Q: The target is a Rieske domain-containing protein from Archaea: MRWIKTVNITDIKNEEIFSLDLEGREMMLIKKNTEVFALDRICTHERADLSMGFLNEDSVTCPLHLSQFEFETGKALNPPAEGSLKSYKVKIEENVIYVLVD

The starting antibody Fv is: VH: EVQLVQSGAEVKKPGASVKVSCKASGYTSTILIIHWVRQAPGQGLEWIGGILAILGLTKYRQKFQGRVTMTADTSTSTVYMELSSLRSEDTAVYYCARDYGAYIDGEVTSRFDVWGQGTLVTVSS VL: DVQVTQSPSSLSASVGDRVTITCRSSQSLLLLSGKQYLSWYLHKPGKAPQLLIYEASNRFSGVPDRFSGSGSGTDFTLTISSLQPEDFATYYCMQLKVNPYTFGQGTKVEIK

Folding the sequences together gives this model.
Amino acid sequence: MRWIKTVNITDIKNEEIFSLDLEGREMMLIKKNTEVFALDRICTHERADLSMGFLNEDSVTCPLHLSQFEFETGKALNPPAEGSLKSYKVKIEENVIYVLVD
Amino acid sequence: EVQLVQSGAEVKKPGASVKVSCKASGYTSTILIIHWVRQAPGQGLEWIGGILAILGLTKYRQKFQGRVTMTADTSTSTVYMELSSLRSEDTAVYYCARDYGAYIDGEVTSRFDVWGQGTLVTVSS
Amino acid sequence: DVQVTQSPSSLSASVGDRVTITCRSSQSLLLLSGKQYLSWYLHKPGKAPQLLIYEASNRFSGVPDRFSGSGSGTDFTLTISSLQPEDFATYYCMQLKVNPYTFGQGTKVEIK
């Protein structure tokens, strides 16, 4: 497992989905207040790009069929998606966001 | 065939608000995603934000955050954009445009493929 | 924000000419899937914008085959192979990868 450097926290606006391709992984970063979450970006149902989705308090909604995924865990909260998104550990050092990958 | 029909032109004073409607007709999906784009005189196109109508979830360009509110009435397939604290630089033609429709069977759903006719909002003293 | 810059800002051409408009993004629009979230629109005064090309190279339904899109990553091109009188308009590229979604400044094509 290793930490991969991504972007500066100032590159992501609050309540925004930041699309990221990292070492063959289609990922997204989500900034909510002072927290940053890292998740797989491709919806587990029909492979919609979740960067085109909408955020609520603690989840992202797929615009294709309205499946919602929890930021912190990647858990699918409702059908039609049944599989969870992979969630990645995040750290921020000197305003740089790092994601832990295997 | 989907059409987007917008409300008529508006003239407003600085500091007022305007509410523009965008009604989708010919639409059979419960998933309606509408974005708003404006064009000020002599300027290019500028994205304002969007709404996922059935859930009322929105996203706004940061410069409009706090001044724009998008809402929907799903029973009439209509979305609204309200812009408050109007300034003269808000004078523009405002367009709604459809994003992602729920679909479909190997058909590619194009983004921003259907646009309303535009609504001129004039802000003057 | 992702900056999207068009060139030229305007041009004059004759019916039958080949017209090329370029669009440059400040960051790559290419995804691992191979998708490139860049679209081209035609806009005439008093009309709604019309989608021409989506995902960099796919012609939208009903768009004449004289319109084509190409390019990859940061550099994209709209080509009109044989300009027709109805092609007089302003053309915009738009990136849809990163919020806020952003347009190029436009290219006005005038028929001479």

A: All structures and binding effects discussed here are computed predictions, not measurements.

Q: Numbering each chain sequentially, with target residues unprefixed, heavy-chain H:Leu52 and H:Leu57 both rest against Phe54, and H:Leu52 also meets Leu66. Would H:p.Leu52Phe/H:p.Leu57Ile strengthen the predicted grip?

A: No, it weakens greatly, and no reliable binding pose emerges. Both replacements are hydrophobic, so shape probably matters here, though neither can be blamed individually.

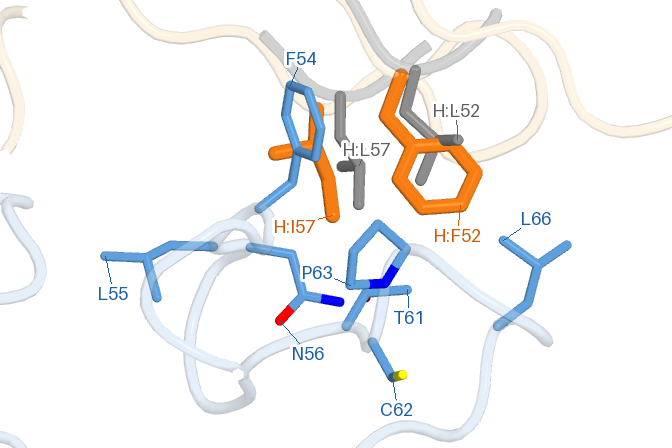
H:p.Leu52Phe/H:p.Leu57Ile near Phe54 and Leu66, with old side chains gray, new ones orange and target residues blue. Dashes in these pictures mark polar contacts in a single prediction; the description keeps to bonds found in a majority of the models.

Q: H:Gly101, in CDR-H3, has no stable target contact. What affinity change is expected for H:p.Gly101Ile?

A: An increase, making this variant the template for further substitutions. Isoleucine lies against Pro63 and Leu64, plausibly covering nonpolar surface that glycine leaves bare. H:Tyr103 now reaches Glu46, H:Val108 meets Ala48 and H:Ile31 meets His65, although H:Arg111 leaves Met52.

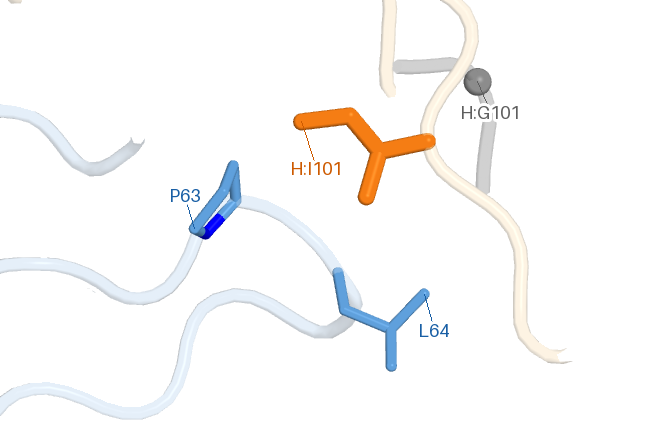
H:p.Gly101Ile beside Pro63 and Leu64.

Q: H:Ile51 grazes Phe54, while H:Leu57 contacts Phe54 and Asn56. Claim: H:p.Ile51Val/H:p.Leu57Tyr is a better predicted binder than the template. Agree or disagree?

A: Disagree; modelled binding is far worse. There is no dependable pose to interpret, but tyrosine may be too bulky beside Phe54, and the valine could contribute too.

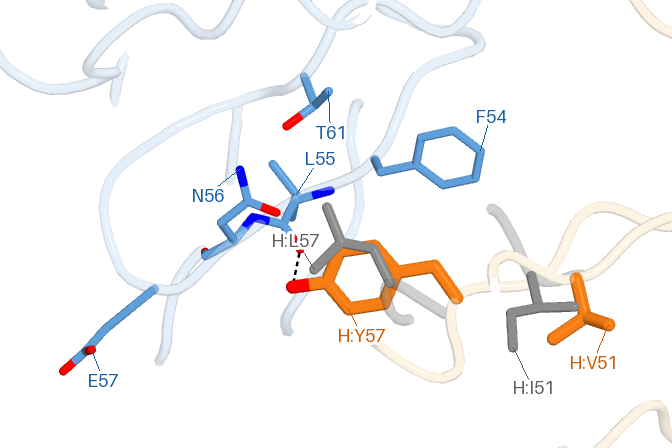
H:p.Ile51Val/H:p.Leu57Tyr near Phe54, Asn56 and Thr61.

Q: Would H:p.Leu52Thr/H:p.Leu57Glu, replacing the leucines that cover Phe54, Asn56 and Leu66, tighten the modelled hold?

A: No, it loosens sharply, and the binder's placement becomes uncertain. A small polar residue and a charged one are probably poor partners for the Phe54 ring.

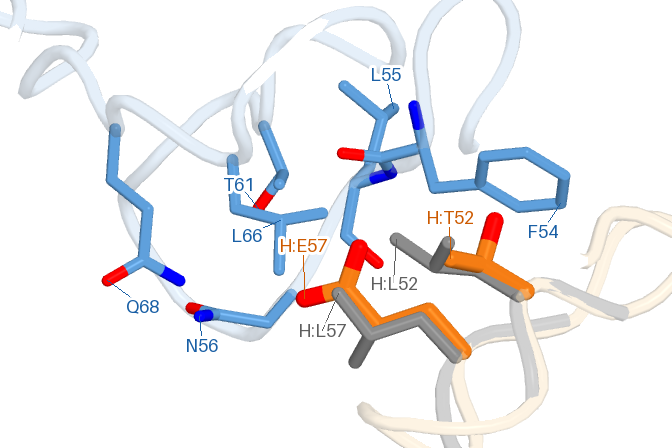
H:p.Leu52Thr/H:p.Leu57Glu near Phe54, Asn56 and Leu66.

Q: H:Val108 touches Ala48, and light-chain L:Leu32 lies along Asp21, Gly24 and Glu26. How should predicted affinity change with H:p.Val108Ile/L:p.Leu32Ser?

A: It falls steeply. Isoleucine keeps Ala48 and adds Leu64, while serine hydrogen-bonds to Glu26 but gives up Asp21 and Gly24. H:Ser110 also loses Met52. Leucine's broad coverage may be worth more than serine's hydrogen bonding, though the substitutions are not separated.

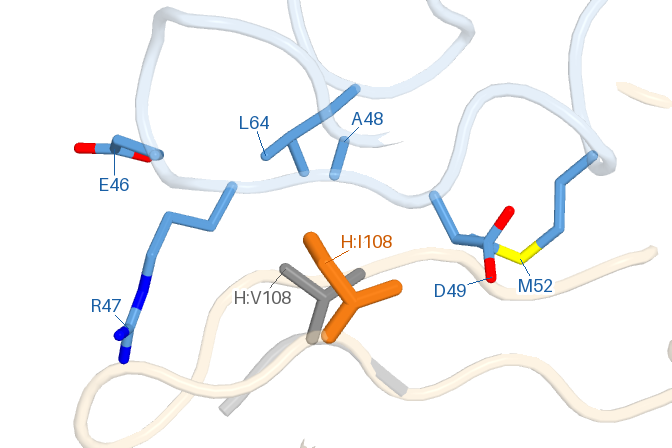
H:p.Val108Ile near Ala48, Met52 and Leu64.

Q: H:Ile31 contacts His65 and Leu66, and L:Leu32 still spans Asp21, Gly24 and Glu26. Claim: H:p.Ile31Leu/L:p.Leu32Val improves computed binding. Agree?

A: Disagree; it is predicted to bind worse. H:Leu31 shifts to Leu64, and the shorter L:Val32 no longer leans on Asp21. Either change in reach could be responsible, even with hydrophobic character preserved.

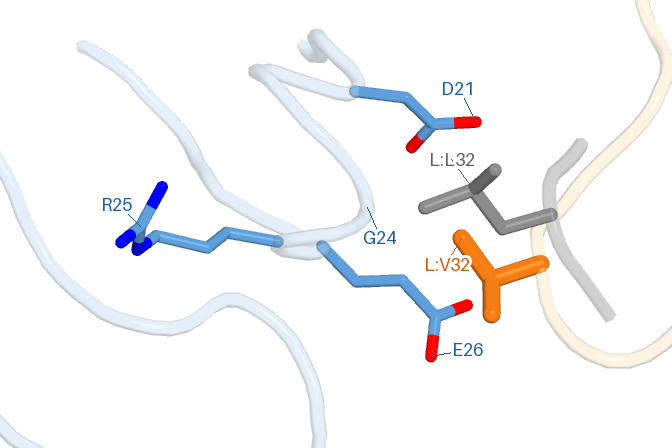
L:p.Leu32Val beside Asp21, Gly24, Arg25 and Glu26.

Q: H:Tyr103 rests on Glu46. Would H:p.Tyr103Glu strengthen the predicted grip?

A: No, it weakens it. The new carboxylate sits close to that of Glu46, so charge repulsion likely replaces useful packing.

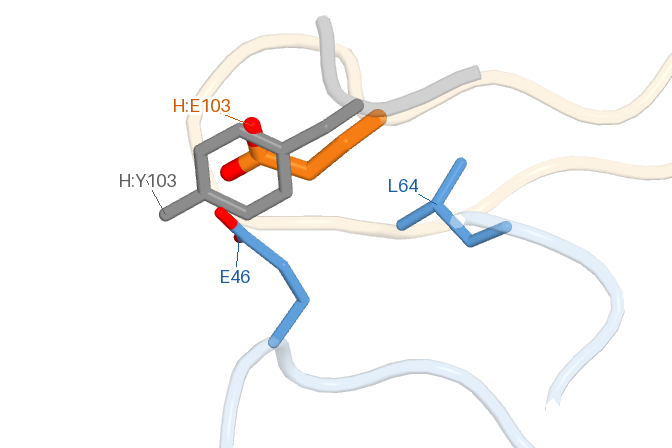
H:p.Tyr103Glu near Glu46 and Leu64.

Q: L:Leu30, in CDR-L1, only brushes Asp21. What is the expected affinity change for L:p.Leu30Asn?

A: None to speak of, so the template stays. Asparagine is just as marginal there, suggesting that this side chain contributes little to the interface.

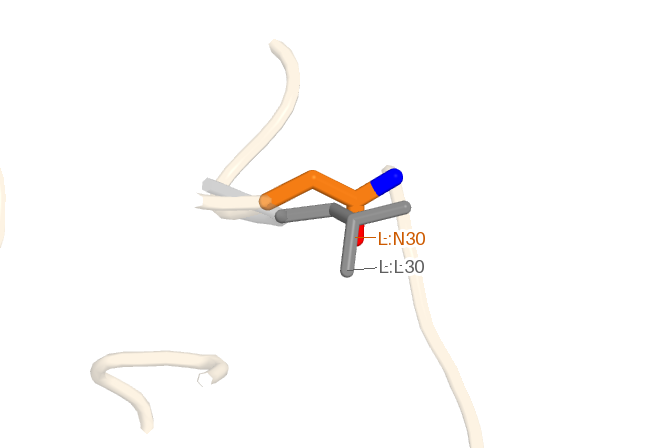
L:p.Leu30Asn, with no target residue near enough to draw.

Q: H:Ile54, in CDR-H2, skims Leu66. Claim: H:p.Ile54Val beats the template in modelled binding. Agree or disagree?

A: Disagree; the prediction is about equal, and isoleucine stays. Valine skims Leu66 too, so the missing carbon probably buries little surface.

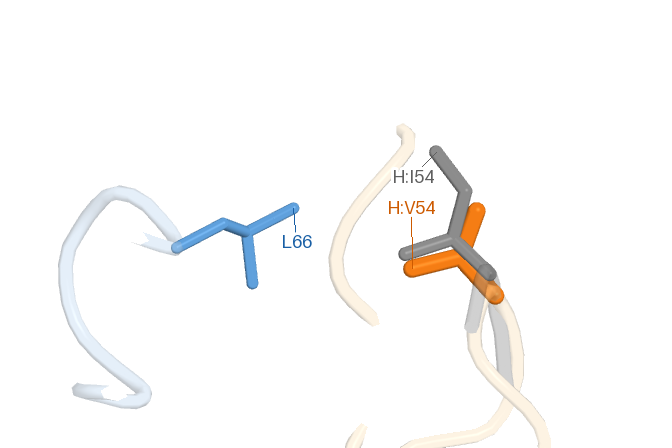
H:p.Ile54Val beside Leu66.

Q: H:Tyr103 and H:Val108 meet Glu46 and Ala48, respectively. Would H:p.Tyr103Arg/H:p.Val108Trp firm up the computed grip?

A: No, predicted binding is much weaker, with no trustworthy pose. Arginine could in principle pair with Glu46, but tryptophan may crowd the surface around Ala48, or the tyrosine ring may be missed.

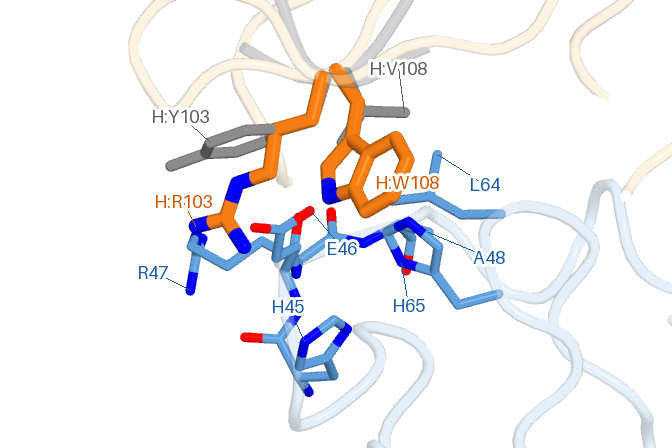
H:p.Tyr103Arg/H:p.Val108Trp near Glu46, Arg47, Ala48 and Leu64.

Q: L:Val98, in CDR-L3, makes no lasting contact. What affinity change is expected from L:p.Val98Tyr?

A: An increase, and this becomes the template. Tyrosine reaches Ser19, apparently bridging a gap too wide for valine. Meanwhile, H:Lys59 moves its hydrogen bond from the backbone of Met52 to that of Ser51, and L:Leu32 slips off Asp21 and Gly24.

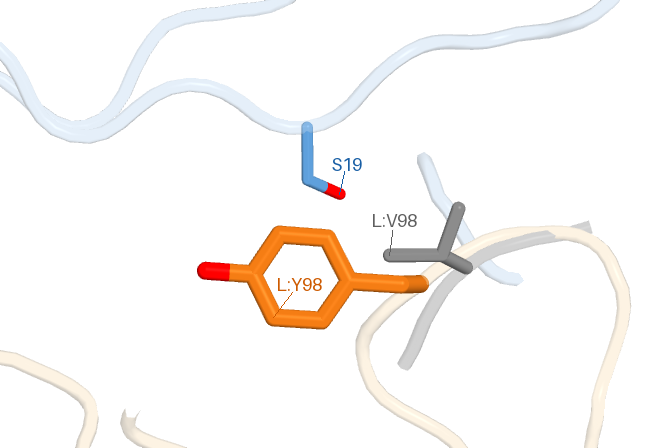
L:p.Val98Tyr beside Ser19.

Q: H:Asp99 has no consistent target partner. L:Lys97 hydrogen-bonds through its backbone to Ser19 and Ser51 and forms a salt bridge with Asp21, but sits near the positive Arg41. Claim: H:p.Asp99Phe/L:p.Lys97Asn is the better predicted binder. Agree?

A: Agree; modelled binding is far better, and both substitutions join the template. H:Phe99 settles against Met52, L:Asn97 only grazes Ser19 and Ser51, and L:Leu32 regains Asp21 and Gly24. Aromatic packing on methionine, relief of repulsion from Arg41, or both may outweigh the lost salt bridge.

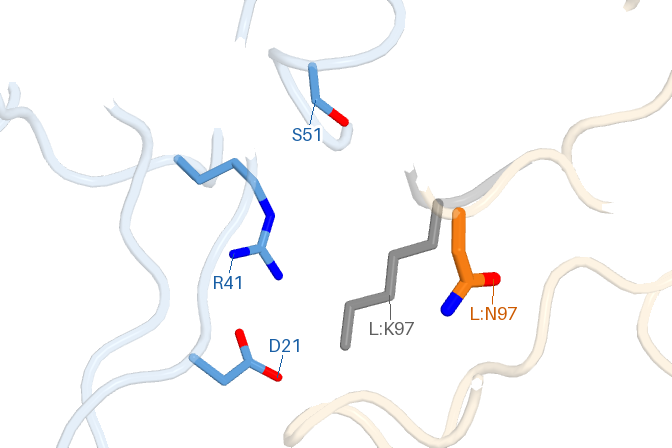
L:p.Lys97Asn near Asp21, Arg41 and Ser51.

Q: L:Ser33 sits at the fringe of Glu26. Would L:p.Ser33Ala strengthen the modelled grip?

A: No, predicted binding stays roughly where it was, and serine is kept. Alanine makes the same faint contact, so the hydroxyl seems dispensable.

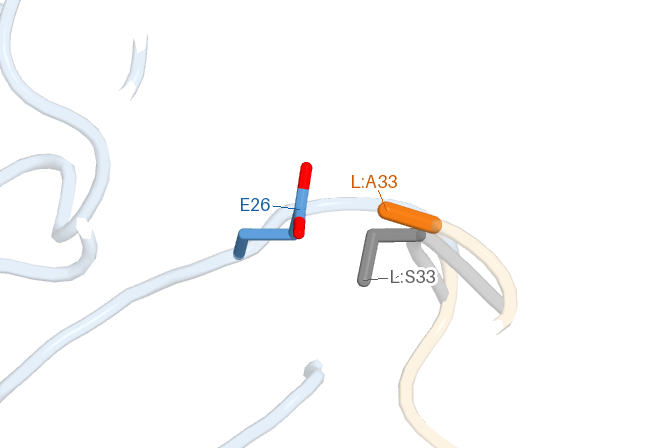
L:p.Ser33Ala beside Glu26.

Q: L:Asn99 touches Glu16 and hydrogen-bonds to the backbones of Ile17 and Ser51. What is the expected affinity change for L:p.Asn99Pro?

A: A decrease. Proline rests against Ser51 but cannot donate hydrogen bonds, a likely reason for the drop. L:Leu32 also loses its hold on Asp21 and Gly24.

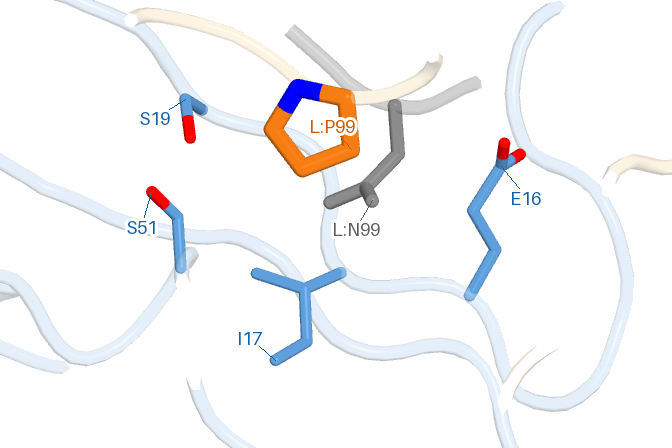
L:p.Asn99Pro near Glu16, Ile17 and Ser51.

Q: H:Ile51 makes only glancing contact with Phe54. Claim: H:p.Ile51Glu improves predicted binding. Agree or disagree?

A: Disagree; computed binding is worse. Glutamate's contact is equally slight, so the contacts do not explain the loss. A charge here might unsettle CDR-H2 itself.

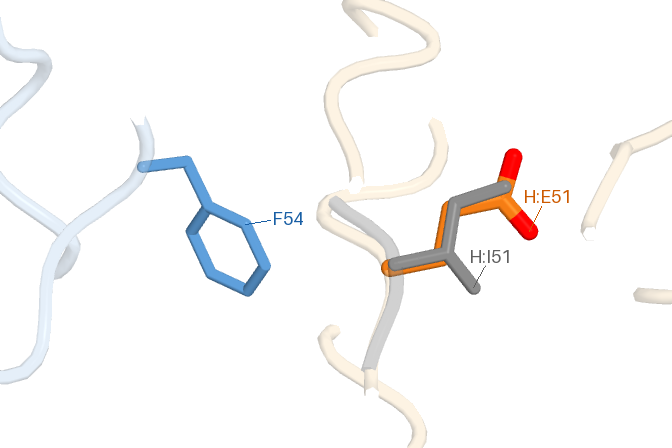
H:p.Ile51Glu near Phe54.

Q: Which variant ranks highest overall?

A: The one carrying H:p.Asp99Phe/H:p.Gly101Ile/L:p.Lys97Asn/L:p.Val98Tyr, predicted to bind far better than the start: VH: EVQLVQSGAEVKKPGASVKVSCKASGYTSTILIIHWVRQAPGQGLEWIGGILAILGLTKYRQKFQGRVTMTADTSTSTVYMELSSLRSEDTAVYYCARFYIAYIDGEVTSRFDVWGQGTLVTVSS VL: DVQVTQSPSSLSASVGDRVTITCRSSQSLLLLSGKQYLSWYLHKPGKAPQLLIYEASNRFSGVPDRFSGSGSGTDFTLTISSLQPEDFATYYCMQLNYNPYTFGQGTKVEIK

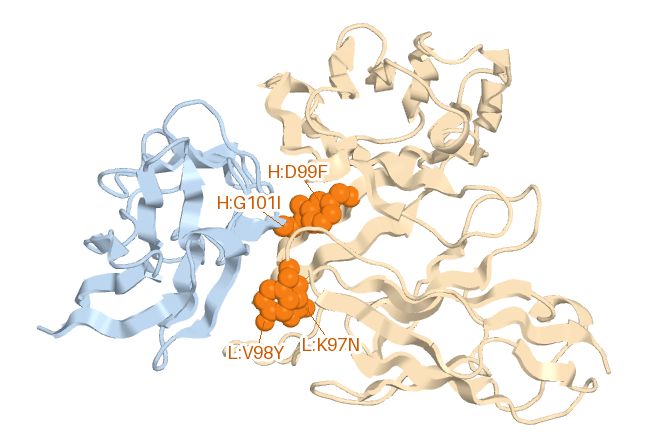
The final complex, with the target pale blue, the binder pale orange and side chains that differ from the start as orange spheres.

Q: What does this target want from a binder?

A: The predictions favor well-fitted hydrophobic side chains over Met52, Phe54, Pro63, Leu64 and Leu66. H:Ile33, H:Leu52 and H:Leu57 surround Phe54, H:Ile31 meets Leu66, and H:Ile101 covers Pro63 and Leu64. The aromatic H:Phe99 on Met52 is favored together with the neutral L:Asn97, their separate shares unknown. Nearby, H:Tyr103 suits Glu46 and the compact H:Val108 suits Ala48.

On the light chain, they favor leucine's reach at L:Leu32, a large ring at L:Tyr98, and an amide at L:Asn99 that hydrogen-bonds to the target backbone, as H:Lys59 also does. The peripheral L:Leu30, L:Ser33 and H:Ile54 tolerate the substitutions tried, without gain.

They disfavor glutamate in place of H:Tyr103 or H:Ile51, and proline in place of L:Asn99. Variants that replace the CDR-H2 leucines, shorten L:Leu32 or enlarge H:Val108 also fare worse, although that evidence comes entirely from paired substitutions.